# Reading a minibinder's interface with an LprI-domain protein

The starting design is a 66-residue minibinder: DEQDEAKAKLKAGSPIFKERFGKRPGVDVDEAFKKFLKLAETEEGKEKILKMSDEEIIKEFEKYLN

Its target is a lysozyme inhibitor LprI N-terminal domain-containing protein from Pseudoalteromonas: MLLSINALAQNDEKPCSKGKVLLQLQCLDQAIIDHKRTRQTWLTKLEKEVEIKQNNTGNTQLFLSFQRSKNSFDSYISDNCQWRYLNELPNSQQAALKYKRCELAVIDQQITILKGGY

Co-folded model of the target and the binder:
Amino acid sequence: MLLSINALAQNDEKPCSKGKVLLQLQCLDQAIIDHKRTRQTWLTKLEKEVEIKQNNTGNTQLFLSFQRSKNSFDSYISDNCQWRYLNELPNSQQAALKYKRCELAVIDQQITILKGGY
Amino acid sequence: DEQDEAKAKLKAGSPIFKERFGKRPGVDVDEAFKKFLKLAETEEGKEKILKMSDEEIIKEFEKYLN
Repeated sequence: MLLSINALAQNDEKPCSKGKVLLQLQCLDQAIIDHKRTRQTWLTKLEKEVEIKQNNTGNTQLFLSFQRSKNSFDSYISDNCQWRYLNELPNSQQAALKYKRCELAVIDQQITILKGGY
Repeated sequence: DEQDEAKAKLKAGSPIFKERFGKRPGVDVDEAFKKFLKLAETEEGKEKILKMSDEEIIKEFEKYLN
């Protein structure tokens, strides 16, 4: 059953899509904080495992490669989501919504990869 | 209502704050933004924010980075 009182014709697949722009921005900011905390937990766990493996094998490049991957992902978030922001200007509130939805989605994908045991 | 509008206006700029200032060594953009957002909680600050252009907001935010 579709609810006509929502802003959309059916359940919005996009997170934090209800209410005024401020409410959406606040919801997205909190979700991003929560996702970053989850990502950091998995990164810390994996970092310890990588460090142990490097120490056991003597492969001095393993930990360094892990750190580079982490830094590259942070750069990717900024670059990928910034052009989406710029694409919405001069509508800065819509631009911010697009940026934050992009950031949340990308971090969520990274968490999935970190959990996947690759 | 006006406080909400001012807060939304500040939050709309936050991706630009990260781009322009996030790579500076010794700068905590997130902490600076928390302080900046409190400006919207005062009557004087709220009124000031509502009158600013997007570029003026970015220049004002830069003051919180020191």

The binder lays helix 1 across a mostly helical site, running from target Leu22 to target Tyr85 and Tyr99. Every structure and effect described here is computed by a model, not measured. Each design mutates the incumbent, the best binder so far, and is compared with it.

## Helix 1 and its flanking contacts

What happens on mutating aspartate 4 to tyrosine and proline 15 to isoleucine? Binder Asp4, in the opening loop, touches target Leu22, while Pro15 in helix 1 rests against target Tyr85 and Tyr99.

Prediction: Affinity falls, and the model cannot place the binder reliably. Isoleucine may fit the tyrosines less neatly than proline's compact ring, though either mutation could be responsible.

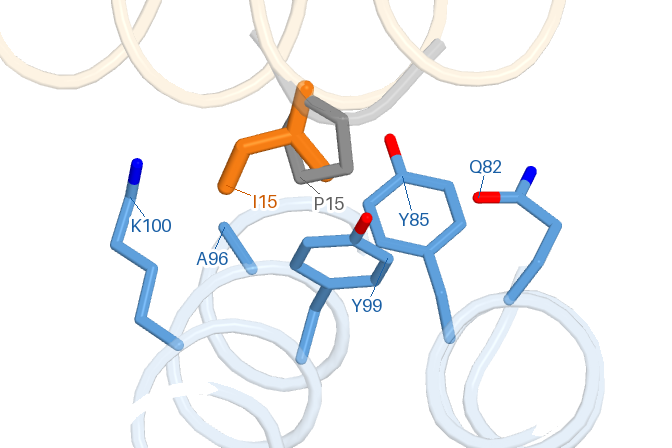
Proline 15 to isoleucine, overlaid on the earlier pose near target Tyr85 and Tyr99, with the old side chain gray, the new orange and target residues blue. Throughout, dashed lines are the polar contacts of just the one model drawn; the text follows the consensus of the predictions, so the two can differ.

What about alanine 12 to phenylalanine with isoleucine 16 to leucine, both in helix 1? Ala12 nestles against target Ser92 and Gln93, and its backbone hydrogen-bonds to target Tyr85, which Ile16 also touches.

Prediction: Modelled affinity falls, leaving the pose uncertain. A phenyl ring may be too large for alanine's space, but its effect is not isolated.

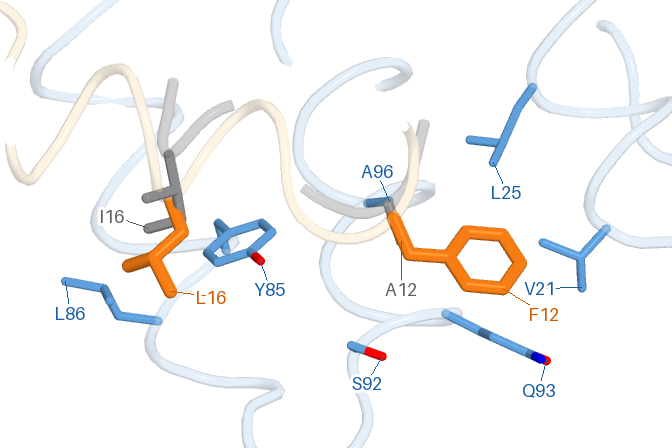
Alanine 12 to phenylalanine and isoleucine 16 to leucine, beside target Tyr85, Ser92 and Gln93.

How does lysine 11 to tryptophan fare alone? This helix 1 lysine lies along target Leu22, Leu25 and Gln26 and forms a salt bridge with Asp29.

Prediction: Computed affinity rises sharply, making this the incumbent. Trp11 keeps those neighbors and hydrogen-bonds to target Asp29, although binder Glu19 leaves target Gln82. The broad ring probably covers the leucines better than a flexible, charged chain.

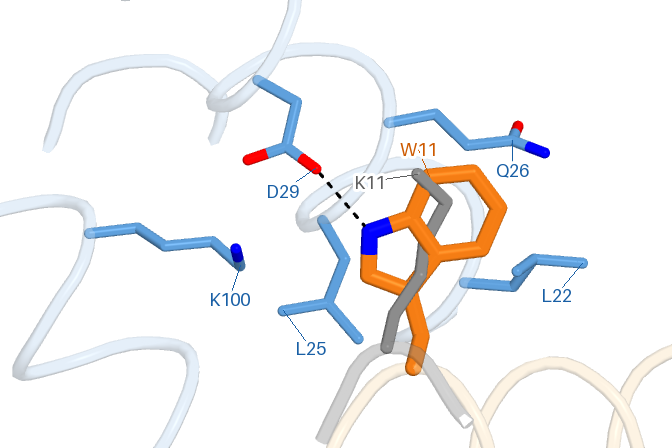
Lysine 11 to tryptophan, with target Leu22, Leu25, Gln26 and Asp29.

What follows from lysine 9 to leucine and proline 15 to alanine? In helix 1, Lys9 grazes target Gln93, and Pro15 meets target Tyr85, Ala96 and Tyr99.

Prediction: There is a large fall in expected affinity, with no dependable pose. Alanine may leave proline's niche underfilled, though Leu9 could contribute.

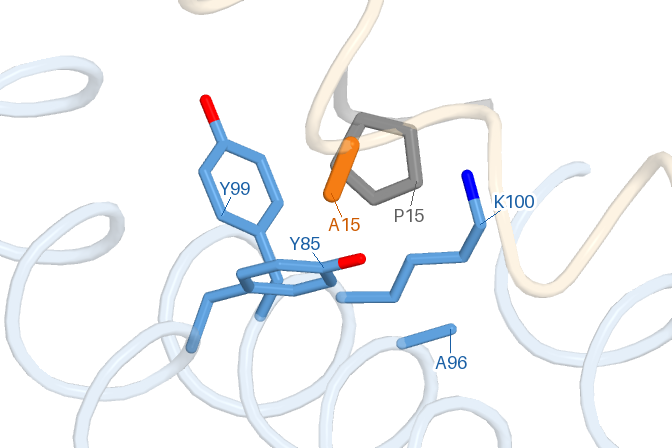
Proline 15 to alanine, near target Tyr85, Ala96 and Tyr99.

What if a design combines tryptophan 11 to glutamine, alanine 12 to serine, aspartate 54 to leucine and isoleucine 58 to lysine? Trp11 covers the target's leucines, and Ala12 adjoins target Ser92 and Gln93. In helix 4, Asp54 hydrogen-bonds to target Ser92, while Ile58 has no lasting target contact.

Prediction: Affinity falls steeply in the model, and no clear binding arrangement emerges. Lost nonpolar contact or a disturbed binder fold could explain it.

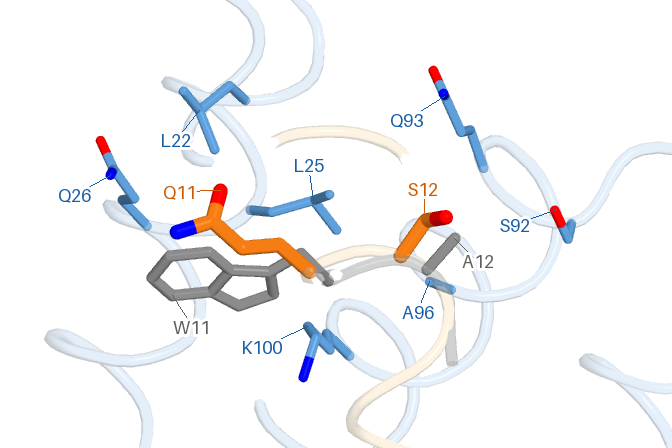
Tryptophan 11 to glutamine and alanine 12 to serine, overlaid on the earlier pose near target Leu22, Leu25 and Ser92.

And tryptophan 11 to histidine with isoleucine 16 to aspartate? Trp11 spans target Leu22 to Asp29, and Ile16 leans on target Tyr85.

Prediction: Computed affinity falls a long way, and the binder's placement is unresolved. Burying a charge against the tyrosine is plausibly costly, and the smaller ring at 11 may also matter.

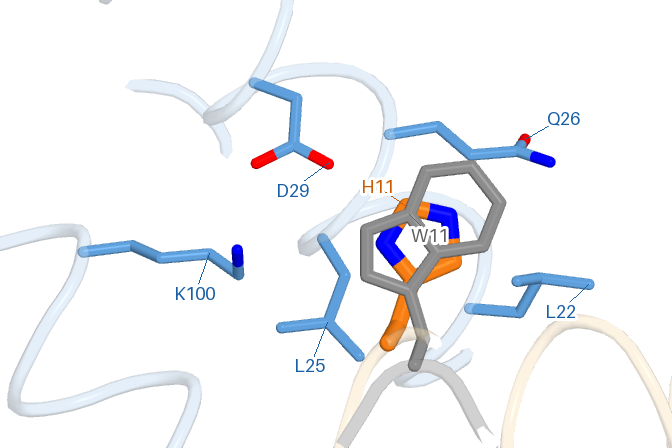
Tryptophan 11 to histidine, beside target Leu22, Leu25 and Asp29.

## The two ends of helix 1

What does alanine 8 to leucine do? Ala8, early in helix 1, touches only target Leu22.

Prediction: Modelled affinity falls. Leu8 additionally reaches target Val21 and Gln93, and the binder's opening loop engages target Lys20 and Val21. However, binder Asp4 leaves target Leu22, and binder Asp54 loses its hydrogen bond to target Ser92. Those losses may outweigh the gains.

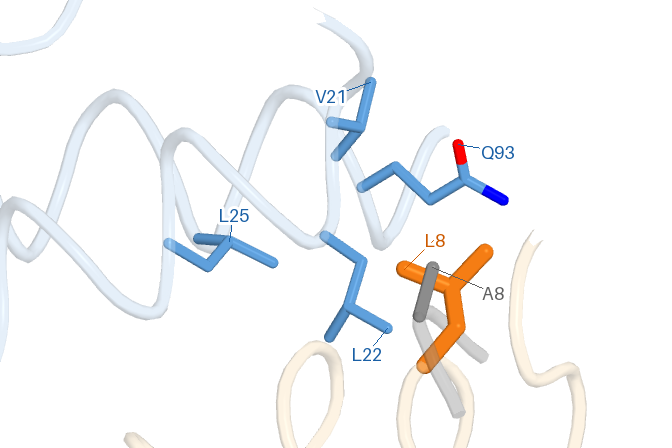
Alanine 8 to leucine, among target Val21, Leu22 and Gln93.

What if alanine 8 to leucine comes with glutamate 19 to phenylalanine? Ala8 touches target Leu22, while Glu19, at the helix's far end, hydrogen-bonds to target Ser78.

Prediction: Expected affinity rises, and both mutations enter the incumbent. Leu8 sits as in the previous design, and Phe19 lies against target Gln82, Tyr85 and Tyr99. Since Leu8 alone is unfavorable, the gain points to Phe19, probably through aromatic packing.

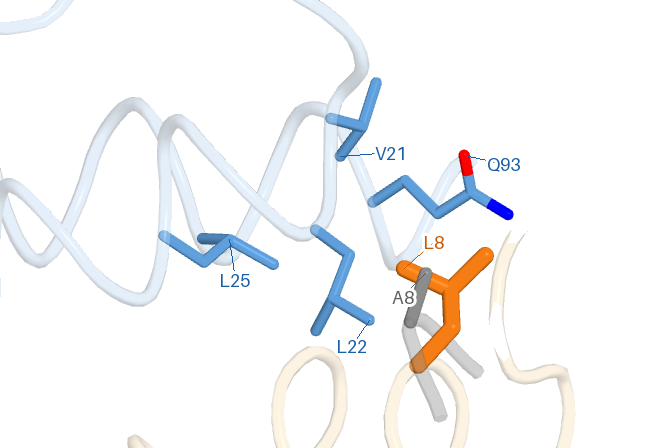
Alanine 8 to leucine, with target Val21, Leu22, Leu25 and Gln93.

How do glutamine 3 to valine, leucine 8 to alanine, lysine 18 to arginine and phenylalanine 19 to lysine act together? Loop residue Gln3 hydrogen-bonds to the backbone of target Val21 and Leu22, residues that Leu8 also touches. Lys18 in helix 1 pairs with target Glu103, and Phe19 meets the target's tyrosines.

Prediction: The result is a steep fall in computed affinity. Val3 disengages, Ala8 retains only target Leu22, and Lys19 meets target Ser78 and Gln82 but neither tyrosine. A salt bridge from Arg18 to target Asp29 apparently cannot compensate.

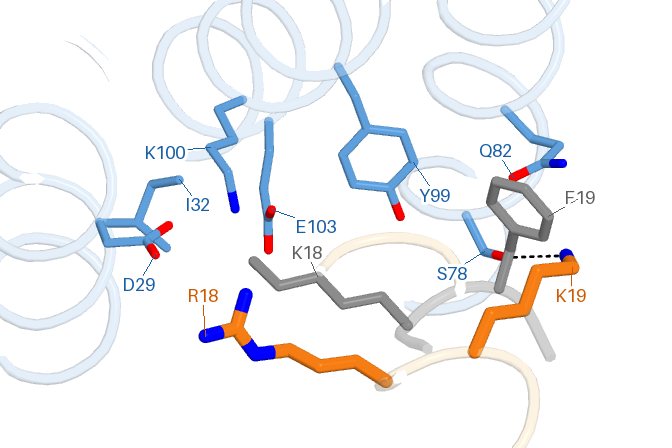
Lysine 18 to arginine and phenylalanine 19 to lysine, near target Asp29, Ser78, Gln82 and Glu103.

## Along the contact face

Where do serine 14 to tryptophan and proline 15 to leucine lead? Midway along helix 1, Ser14 hydrogen-bonds to target Lys100, and Pro15 sits against target Tyr85, Ala96 and Tyr99.

Prediction: Modelled affinity falls heavily, with no trustworthy pose. Larger side chains here may hold the helix away from the target.

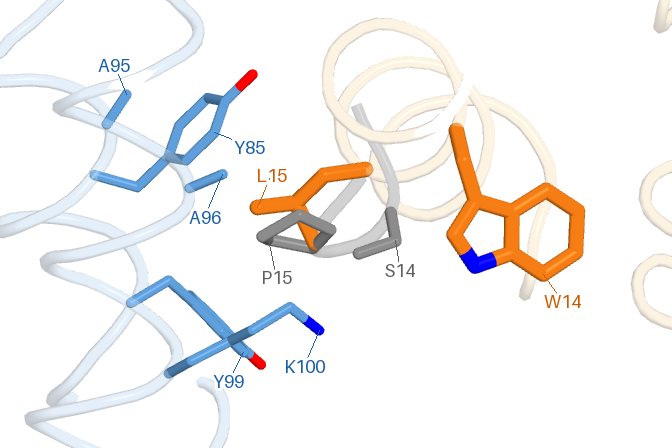
Serine 14 to tryptophan and proline 15 to leucine, facing target Tyr85, Tyr99 and Lys100.

What comes of glutamine 3 to alanine with tryptophan 11 to serine? Gln3 touches target Lys20 and the adjoining backbone, while Trp11 covers target Leu22, Leu25, Gln26 and Asp29.

Prediction: Expected affinity holds about steady, and the incumbent stays. Ala3 loses its contacts and Ser11 keeps only target Leu25, while binder Asp4 returns to target Leu22. The contacts do not explain why so much loss is tolerated.

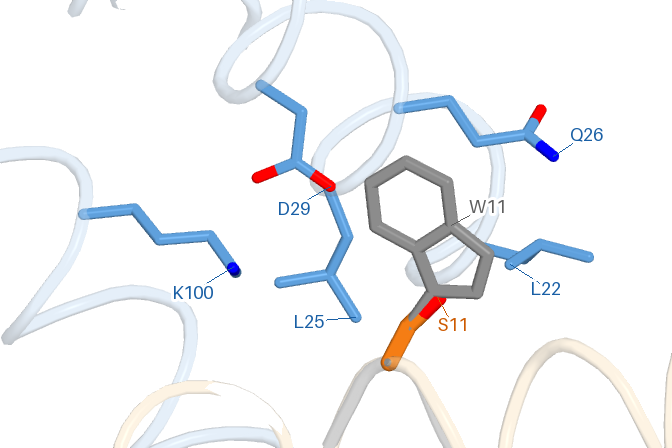
Tryptophan 11 to serine, near target Leu22, Leu25 and Gln26.

How about isoleucine 16 to methionine and phenylalanine 19 to arginine? Both old residues touch target Tyr85, and Phe19 also reaches target Gln82 and Tyr99.

Prediction: Affinity falls in the model. Met16 still meets target Tyr85, but Arg19 retains only target Gln82, suggesting that lost aromatic packing is the cost.

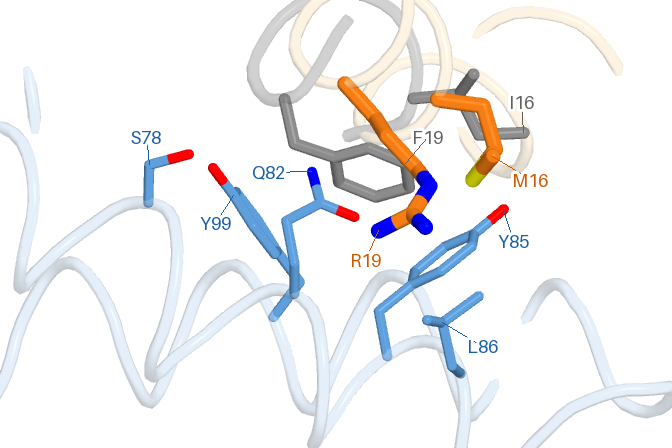
Isoleucine 16 to methionine and phenylalanine 19 to arginine, with target Gln82, Tyr85 and Tyr99.

## Helix 2 alongside helix 1

In helix 2, what is the effect of phenylalanine 33 to histidine and lysine 34 to phenylalanine? The old residues just brush target Asp29 and Ile33, respectively.

Prediction: Computed affinity falls. His33 remains marginal, Phe34 finds no stable partner, and binder Ala12 loses contact with target Tyr85 and Ser92. Altered packing within the binder may shift helix 1.

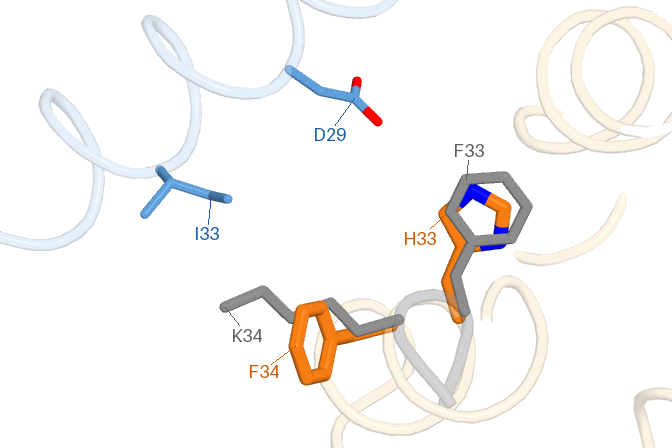
Phenylalanine 33 to histidine and lysine 34 to phenylalanine, opposite target Asp29 and Ile33.

What results from tryptophan 11 to tyrosine, lysine 18 to asparagine, lysine 23 to asparagine and aspartate 30 to tryptophan? Trp11 covers the target's leucines. Lys18 pairs with target Glu103 but lies near target Lys36 and Lys100. Loop residue Lys23 forms a salt bridge with target Asp79, as Asp30 in helix 2 does with target Lys36.

Prediction: Modelled affinity rises, and all four mutations carry forward. Tyr11 preserves the packing, Trp30 rests on target Asp29 and Ile33, and the asparagines make little or no contact. Added packing and reduced charge repulsion may outweigh the lost salt bridges, but no single mutation can take the credit.

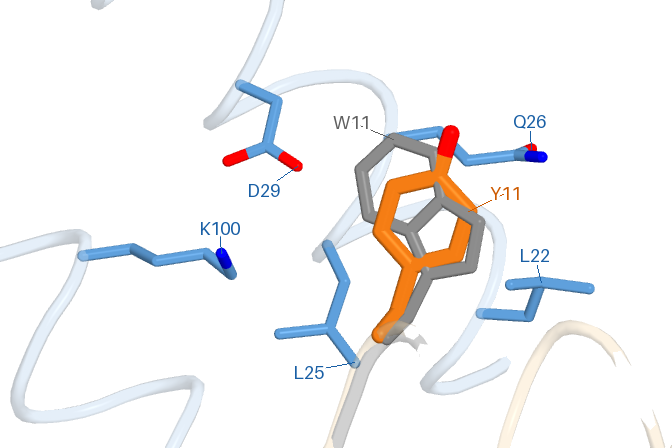
Tryptophan 11 to tyrosine, against target Leu22, Leu25, Gln26 and Asp29.

What happens with aspartate 1 to glutamine and proline 15 to threonine? The terminal Asp1 skims target Lys20, and Pro15 contacts target Tyr85, Ala96 and Tyr99.

Prediction: Expected affinity falls sharply. Gln1 stays peripheral, but Thr15 misses target Ala96, and binder Ala12 and Ile16 both lose target Tyr85. Proline may help seat this whole stretch of helix.

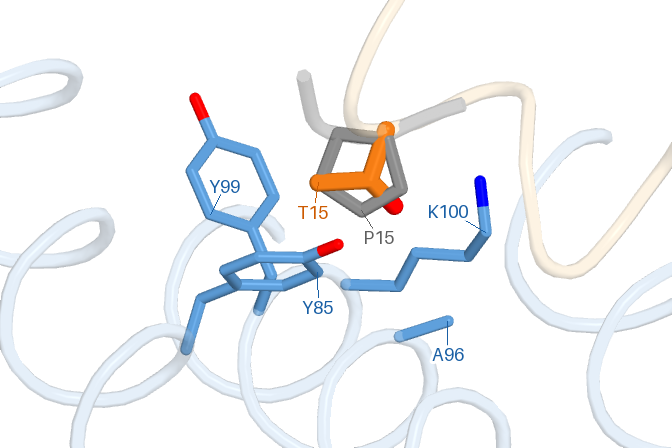
Proline 15 to threonine, beside target Tyr85, Ala96 and Tyr99.

How does a design fare with tyrosine 11 to glutamine and tryptophan 30 to aspartate? Tyr11 lies over target Leu22, Leu25, Gln26 and Asp29, and Trp30 over target Asp29 and Ile33.

Prediction: A fall in computed affinity follows. Gln11 keeps both leucines and hydrogen-bonds to target Asp29, while Asp30 touches target Ile33 and pairs with target Lys36. These polar links seem worth less than the two rings together.

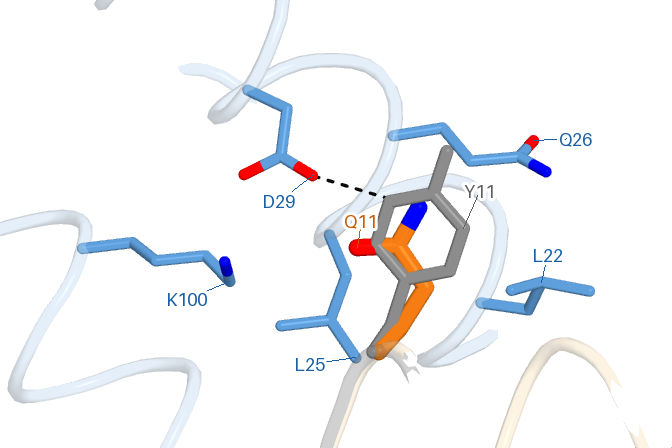
Tyrosine 11 to glutamine, near target Leu22, Leu25 and Asp29.

What about leucine 8 to alanine with lysine 34 to aspartate? Leu8 meets target Val21, Leu22 and Gln93, whereas Lys34 has no consistent target partner.

Prediction: Modelled affinity falls greatly. Ala8 keeps only target Leu22, Asp34 stays unengaged, and binder Gln3 loses its hold, although binder Asp4 and Asp54 regain their starting contacts. Leucine may support the opening loop in this setting, but the charge reversal could also matter.

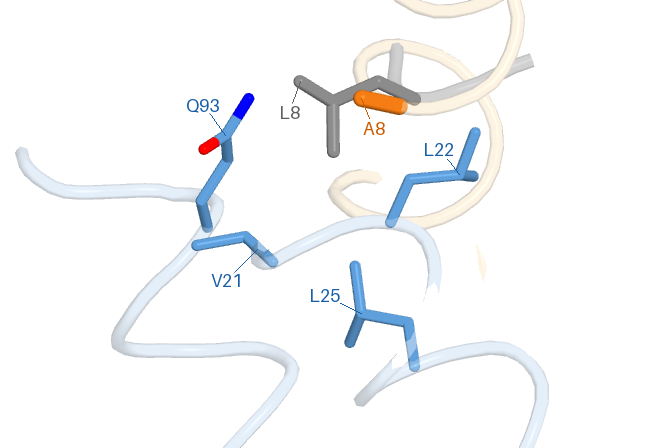
Leucine 8 to alanine, among target Val21, Leu22 and Gln93.

## The whole interface

The best design overall, with predicted affinity far above the start, is: DEQDEAKLKLYAGSPIFNFRFGNRPGVDVWEAFKKFLKLAETEEGKEKILKMSDEEIIKEFEKYLN

It differs from the starting binder by Leu8, Tyr11, Asn18, Phe19, Asn23 and Trp30, and its interface is modelled with confidence.

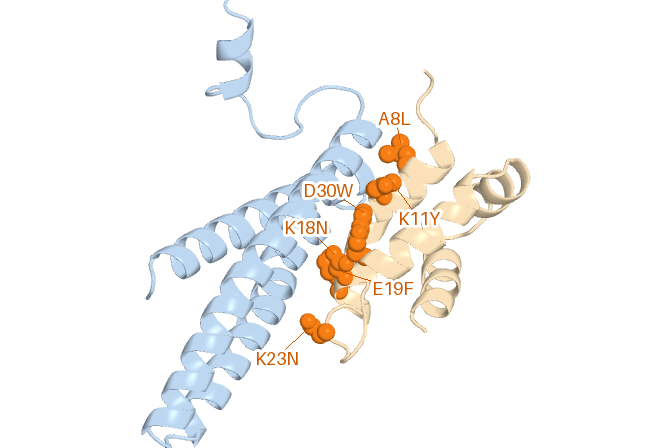
The final complex, with the target pale blue, the binder pale orange and side chains that differ from the start as orange spheres.

The predictions favor a helix with a compact center and larger side chains on either side. Binder Ala12, Ser14 and Pro15 fit against the target surface from Tyr85 to Lys100, with nonpolar Ile16 alongside. Every design replacing Pro15 fares worse, though each carries another mutation too.

At binder position 19, the predictions favor an aromatic ring against target Tyr85 and Tyr99. They also favor one at 11, over target Leu22 and Leu25, although serine is tolerated there in one design. Binder Trp30 on target Ile33 belongs to a favorable combination. So does Leu8, which accompanies hydrogen bonds from binder Gln3 to the target backbone but is unfavorable when introduced alone.

The changes to avoid, by these predictions, are added bulk at binder positions 12, 14 and 15, charge at 16 or 19, and trading the aromatic contacts for salt bridges.